Student: How does an antibody grip a patch of loops where acidic side chains lie among aromatic rings, small polar groups and an arginine? The target is a pentapeptide repeat-containing protein from Oscillatoriales.

Target sequence: MPSYKEHIVAASELLQRYAAGERKFEQAYLSGANLQGAVLHGIDLEESILTGANLKGADLRGADLSWVDLSQADLSGADLRGACLTRADLNQTNLSRANLLKADLSLTDLSSTNLSEATMPDGKLHQS

Starting antibody Fv, numbered sequentially along each chain: VH: QVQLVQSGAEVKKPGASVKVSCKASGYNFTIYYIHWVRQAPGQGLEWMGWINTDSGKTNYTQMFQGRVTMTRDTSISTAYMEVSRLRSDDTAVYYCARSRLNRLKLHRMDVWGKGTTVTVSS VL: QSALTQPPSASGSPGQSVTISCTGTSSDIGYLFLVSWYQQHPGKAPKLMIYEVSRRPSGVPDRFSGSKSGNTASLTVSGLQAEDEADYYCSSYADDETVVFGGGTKLTVL

Modelled complex:
């Protein structure tokens, strides 16, 4: 595990280290990062800040996104199958057309989240 | 509506203890820290500590070492802060405030109680 | 003493802009990239005005803006109005998971 004081602060560094096989990126600061279409399946981003990040179409299958701040992020069309989003902040998050099949959304507030045409954890298509 | 409702003003003698309550409503209590922040007359904001309402874990500023206890009761969405061995310089308004459970957001206190005035006089 | 240094006072006339600085003085302060700003009127609780350096909560007018350069964060209040007269505090977290407030700046509208 990286030390508590060492945070990833750039999308390019994250992607380079992920490509090298690293998966543990807890408490990263990636606010506003451009991660469109990124291949990040199985990544551990627990407790990270991704406020306003661009994650359109990203592959986040099986990712640990528990406690993550995804407020105002764009995850439209992202693949989140089996991802852990327990207690994530999804305020004003765009999850339209996202695939959330078997994702864990426990203890999230979805009242301001865009879920238009998302596949929900139970496999049903979300209306609105 | 999201709010934090604090208990009423207290007047105490030096050496006594005070316990202030902070009742949360309108949101999921267990996904937020509760912080306690005090403000002596004419002074700035002084952070005292937080409690993780999910786990019950606490973190106190060194200045209150051994004198402060923060607890919560999740069944009634209420946090408590107790200061023992009160001194006259503990006279202050004591606020509770919430921040989302994410250690990078500790200082993002988006909802505050109205404060509880504690007066310590000899 | 605070590890976040603010000027004790600032002033401006109605319609002008005022900038309040917040400078980190310790490498143990968390990331100034995450600075929050609070407004406090007399007798009232603080109100969160800015988070993550420059983001505004819903309901905060866009004449309140934040920025940073190097080890200094700034709160700018443009189009100054009488009701902006208040105390302003910056805040960050420290590496030991504690919270730090700046000493506060009293903003006077002339």
């Amino acid at each position: 595990m990286p030390s508590y004081k060492e945070h990833i602060v750039a999308a390019s560094e994250l992607l380079q280290r992920y490509a090298a096989g690293e998966r543990k990126f807890e408490q990263a600061y990636l606010s506003g990062a451009n991660l469109q279409g990124a291949v990040l399946h199985g990544i551990d981003l627990e407790e990270s800040i991704l406020t306003g990040a661009n994650l359109k179409g990203a592959d986040l299958r099986g990712a640990d996104l528990s406690w993550v701040d995804l407020s105002q992020a764009d995850l439209s069309g992202a693949d989140l199958r089996g991802a852990c989003l327990t207690r994530a902040d999804l305020n004003q998050t765009n999850l339209s057309r996202a695939n959330l099949l078997k994702a864990d959304l426990s203890l999230t507030d979805l009242s301001s989240t865009n879920l238009s045409e998302a596949t929900m954890p139970d496999g049903k298509l979300h209306q609105s | 509506q999201v709010q934090l409702v604090q208990s009423g003003a207290e007047v105490k003698k030096p050496g006594a203890s005070v316990k202030v309550s902070c009742k949360a409503s309108g949101y999921n209590f267990t996904i937020y820290y509760i912080h306690w922040v005090r403000q002596a007359p004419g002074q700035g904001l002084e952070w005292m500590g937080w409690i993780n309402t999910d786990s019950g874990k606490t973190n106190y500023t060194q200045m209150f070492q051994g004198r402060v206890t923060m607890t919560r009761d999740t069944s009634i969405s209420t946090a408590y802060m107790e200061v023992s061995r009160l001194r006259s310089d503990d006279t202050a308004v004591y606020y509770c405030a919430r921040s989302r459970l994410n250690r990078l957001k500790l200082h993002r206190m988006d909802v505050w109680g109205k404060g509880t005035t504690v007066t310590v006089s000899s | 003493q605070s590890a976040l240094t603010q000027p004790p006072s600032a002033s401006g006339s109605p319609g002008q802009s005022v900038t309040i600085s917040c400078t980190g003085t310790s490498s143990d302060i968390g990331y100034l990239f995450l600075v929050s700003w609070y407004q406090q009127h007399p007798g009232k609780a603080p109100k969160l005005m800015i988070y993550e350096v420059s983001r505004r909560p819903s309901g905060v007018p866009d004449r309140f803006s934040g920025s940073k350069s190097g080890n200094t964060a700034s709160l700018t209040v443009s189009g100054l109005q009488a009701e902006d007269e208040a105390d302003y505090y910056c805040s960050s977290y420290a590496d030991d998971e504690t919270v730090v407030f700046g000493g506060g700046t009293k903003l006077t509208v002339l």

Tutor: It has to match charges, cover greasy surfaces and satisfy hydrogen bonds all at once. Nothing here is measured in a lab: the structures are computed, and each effect is judged from a model's assessment of the interface.

Student: The first trial is heavy D54Q+L101S. Is it an upgrade?

Tutor: No, a large predicted downgrade. In the starting design, D54 in CDR-H2 forms a salt bridge with target R87, and L101 in CDR-H3 rests against target W67. The changes remove both a charge and a hydrophobic side chain, and the model no longer places the antibody reliably. Either loss could be responsible, so the start remains the current lead.

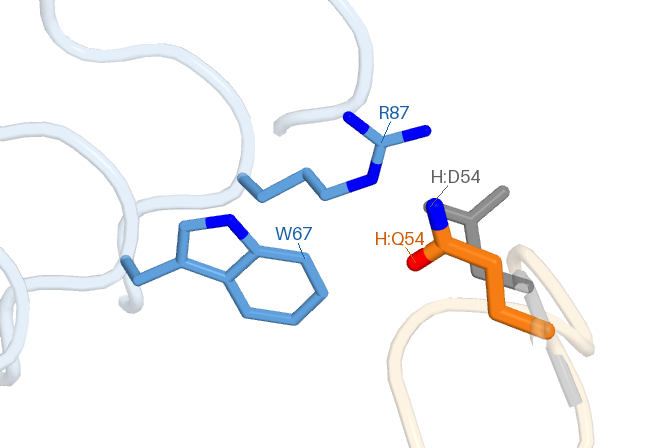
Heavy D54Q near target W67 and R87, with the old side chain gray, the new one orange and target residues blue. Each close-up shows one of several predicted models, with close polar atoms joined by dashes; the description keeps to bonds found in a majority of the models.

Student: Does light D95I compromise binding relative to the current lead?

Tutor: No, it is predicted to match it. This CDR-L3 aspartate only grazes target Y4, and isoleucine finds no lasting partner. A hydrogen bond from light framework Y51 to target Q72 also disappears, at no evident cost. The change is not kept.

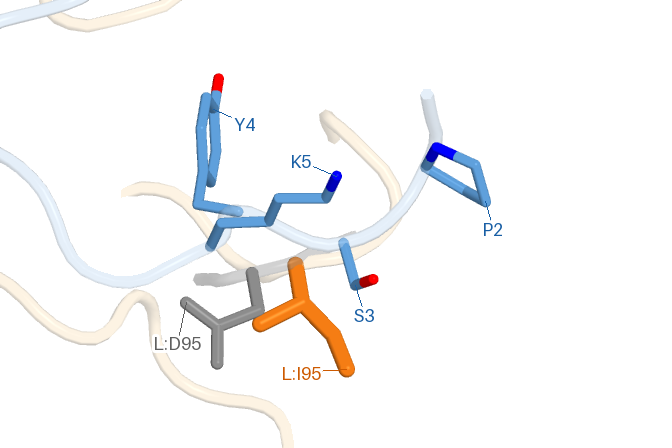
Light D95I beside target P2, S3, Y4 and K5.

Student: What happens to binding with heavy N102H?

Tutor: It is predicted to deteriorate sharply. N102 in CDR-H3 lies against target E47 and hydrogen bonds to the backbone of target E47 and W67. With histidine, no dependable complex emerges. Backbone partners have little freedom to adjust, so a bulkier ring may be unable to meet them as the small amide does. Asparagine stays.

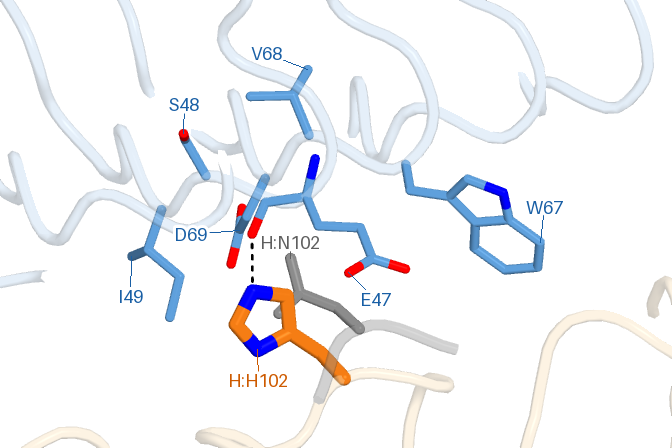
Heavy N102H among target E47, S48, I49, W67, V68 and D69.

Student: Does light Y93R+D95G strengthen the hold on the target?

Tutor: Yes, the model expects stronger binding, and this becomes the current lead. In CDR-L3, arginine only brushes target H7, as tyrosine does, while glycine gives up the faint touch on target Y4. Three hydrogen bonds actually drop out: light Y51 to target Q72, and light E52 and R55 to target T51. The contacts don't explain the gain, and neither change can claim it alone.

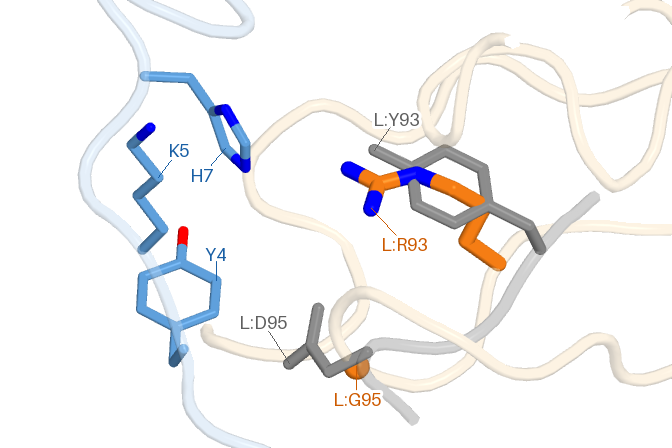
Light Y93R+D95G near target Y4, K5 and H7.

Student: Is binding impaired by light E52S?

Tutor: Yes, severely, in the prediction. In the current lead, this CDR-L2 glutamate hydrogen bonds to target Y29 and S31 and leans on the Y29 ring, though it also sits near the like charge of target D69. Serine removes that possible repulsion, yet the binding arrangement becomes uncertain. It may be too short to reach the same partners, and it is dropped.

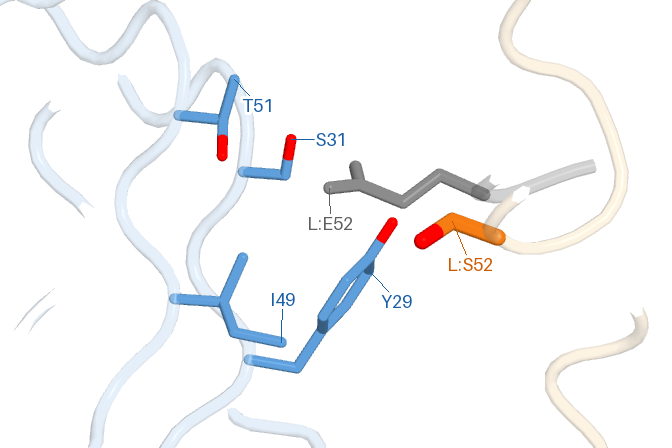
Light E52S with target Y29, S31, I49 and T51.

Student: Is the light E52K variant a stronger binder than the current lead?

Tutor: No, it is predicted to be far weaker, with no trustworthy placement. Lysine has length and a charge that could attract target D69, but it cannot accept hydrogen bonds as a carboxylate does. Together with serine, this suggests that glutamate's bonds to target Y29 and S31 outweigh the nearby like charge. E52 remains.

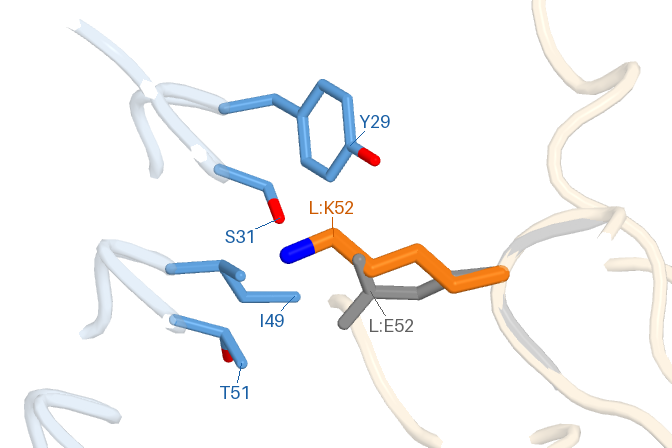
Light E52K, laid onto the earlier design's pose, with target Y29, S31, I49 and T51.

Student: Is heavy N102K an upgrade?

Tutor: No, a steep downgrade by prediction. The asparagine now bonds to the backbone of target E47, S48 and W67. Lysine might seem a natural partner for the acidic E47, but the model cannot settle on a complex. A long, charged chain probably fits poorly where a compact amide meets the backbone, and the current lead stands.

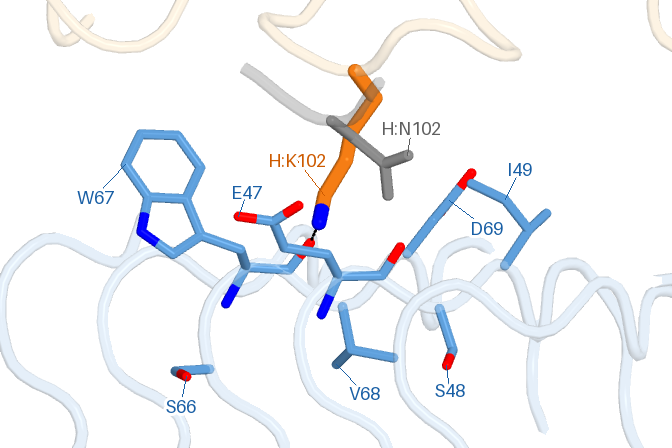
Heavy N102K among target E47, S48, I49, S66, W67, V68 and D69.

Student: Does heavy T53A compromise binding?

Tutor: No, it's a predicted improvement and becomes the current lead. Neither threonine nor alanine at this CDR-H2 position keeps any contact with the target. A smaller side chain might help the loop present neighbouring heavy D54, but that is conjecture, since the contacts offer no reason.

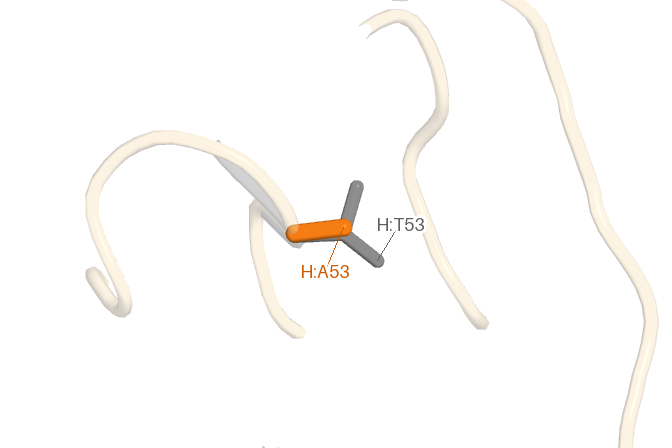
Heavy T53A, with no target residue close enough to be drawn.

Student: What happens when the antibody carries heavy N28T?

Tutor: Predicted binding stays about level. N28 in CDR-H1 just skims target L107, and threonine has no persistent contact. That marginal touch seems to contribute little, and the change is not carried forward.

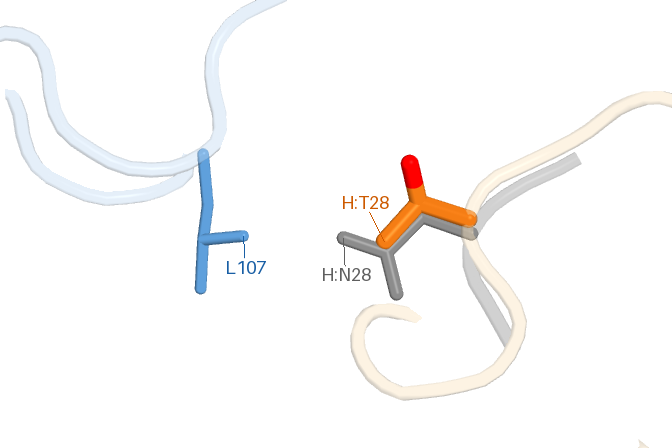
Heavy N28T near target L107.

Student: Does heavy K105R strengthen the grip?

Tutor: Yes, it strengthens predicted binding and joins the current lead. Lysine at this CDR-H3 position lies against target I49 and D69 and forms salt bridges with target D69 and D89. Arginine keeps exactly those partners. Its broad, flat guanidinium group offers more hydrogen bond donors and may span two carboxylates better, though the contacts alone don't show that.

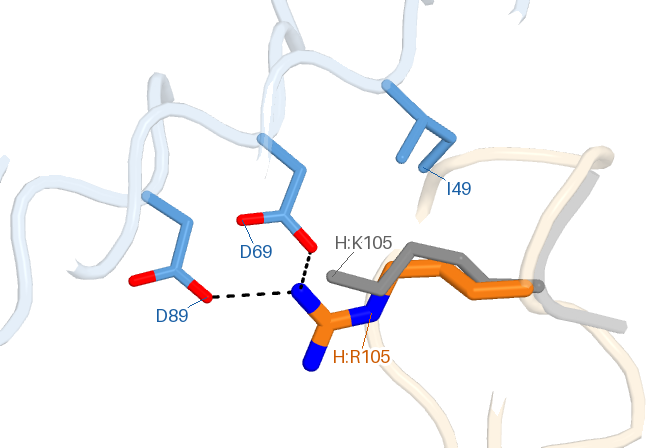
Heavy K105R with target I49, D69 and D89.

Student: Is binding impaired by heavy D54S?

Tutor: Yes, the prediction is plainly weaker. The salt bridge to target R87 dwindles to a passing touch from serine, and a new contact between heavy L104 and target H7 doesn't make up for it. With the position changed on its own, we have better grounds to think its negative charge matters. Aspartate is retained.

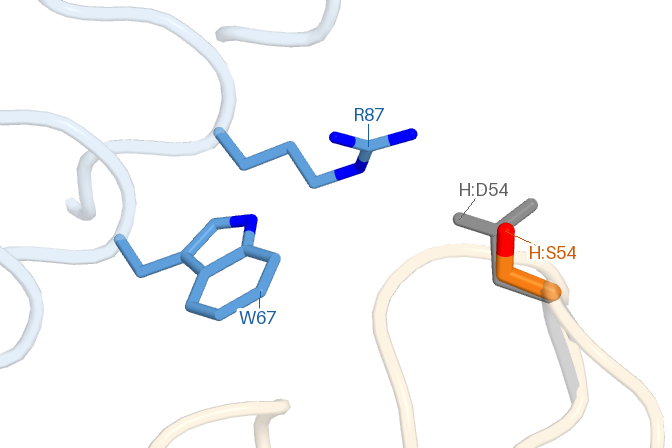
Heavy D54S near target W67 and R87.

Student: Is the light R55N variant a stronger binder?

Tutor: No, much weaker, as modelled. R55 in CDR-L2 hydrogen bonds to target S31 and the backbone of target T51, and lies along T51. The shorter asparagine loses hold of both, and the antibody shifts. Heavy R100 gains a salt bridge to target D89, and light F33 meets target H7 and V9, but heavy R100 and N102 lose their backbone bonds to target R87, S48 and W67. Arginine's reach seems to help position the whole interface, so it stays.

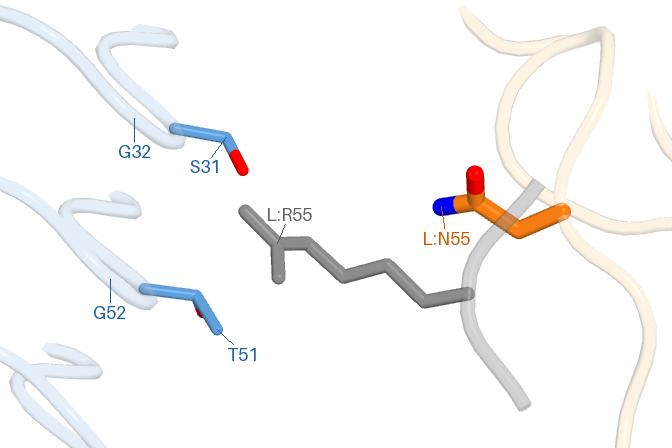
Light R55N with target S31, G32, T51 and G52.

Student: Is heavy I31V+R108Q an upgrade?

Tutor: No, the model predicts a major downgrade. I31 in CDR-H1 nestles against target W67 and R87, whereas the smaller valine hardly reaches R87. In CDR-H3, neutral glutamine forfeits the salt bridge from R108 to target D69.

The antibody shifts here too, and heavy R100 and N102 lose the same backbone bonds. New contacts join heavy R100 to target D89, heavy R105 to target T51 and light F33 to target H7, without rescuing it. The blame can't be divided between the changes, and neither is kept.

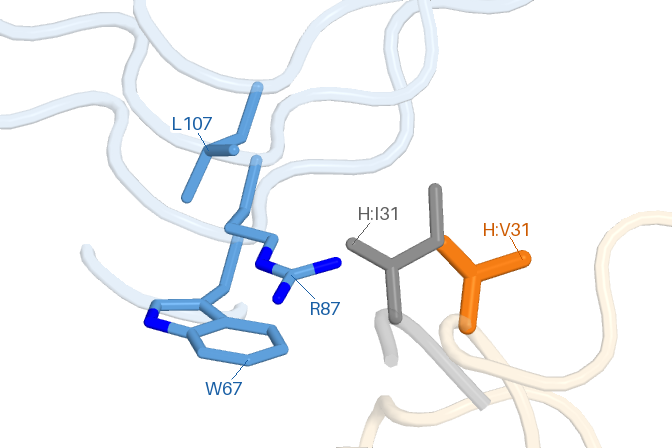
Heavy I31V near target W67, R87 and L107.

Student: Does heavy N102T compromise binding relative to the current lead?

Tutor: Yes, it compromises predicted binding badly. Asparagine sits against target E47 and bonds to the backbone of target S48 and W67, while threonine leaves no credible docking. It is small and polar, but shorter and branched. Since histidine and lysine fare poorly too, the likely requirement is the amide's particular reach and bonding geometry.

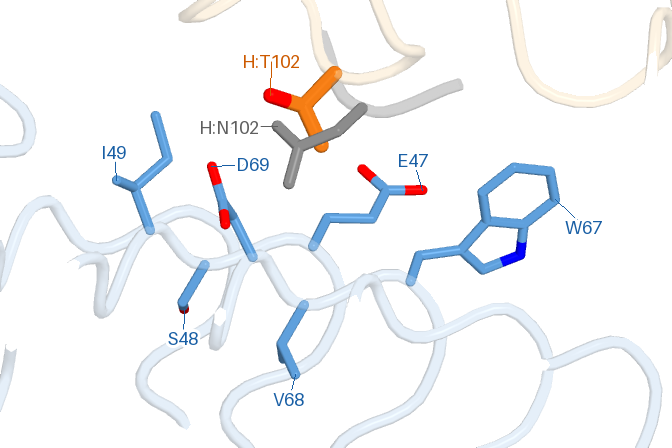
Heavy N102T among target E47, S48, I49, W67, V68 and D69.

Student: Which design comes out best overall?

Tutor: The one carrying heavy T53A+K105R and light Y93R+D95G. It is predicted to bind far better than the start, with a confidently modelled interface.

Final sequences: VH: QVQLVQSGAEVKKPGASVKVSCKASGYNFTIYYIHWVRQAPGQGLEWMGWINADSGKTNYTQMFQGRVTMTRDTSISTAYMEVSRLRSDDTAVYYCARSRLNRLRLHRMDVWGKGTTVTVSS VL: QSALTQPPSASGSPGQSVTISCTGTSSDIGYLFLVSWYQQHPGKAPKLMIYEVSRRPSGVPDRFSGSKSGNTASLTVSGLQAEDEADYYCSSRAGDETVVFGGGTKLTVL

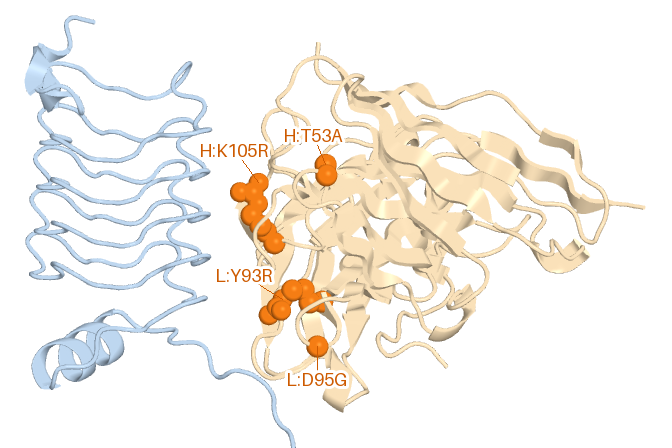
The whole final complex, with the target pale blue, the antibody pale orange and side chains that differ from the start as orange spheres.

Student: So what does this target want from a binder?

Tutor: The predictions favor a positively charged CDR-H3 facing the target's acids: heavy R103 at E47, R105 at D69 and D89, and R108 at D69. At heavy 105, arginine is preferred to lysine. Heavy R100 and N102 bond to the target backbone, with asparagine favored over every replacement tried at 102, and heavy D54 supplies the negative partner for target R87.

Hydrophobic side chains complete the modelled fit, though none of these is tested alone. Heavy I31 and L101 cover target W67, heavy L104 meets target I49, and light L32 and L34 flank target Y29. Around target Y29, S31 and T51, the predictions favor the long hydrogen bonding side chains of light E52 and R55.

They argue against shortening those two, neutralizing heavy D54, or adding a positive charge merely because an acid is near. Positions with little or no target contact, such as heavy 53 and light 93 and 95, appear to leave more room for improvement.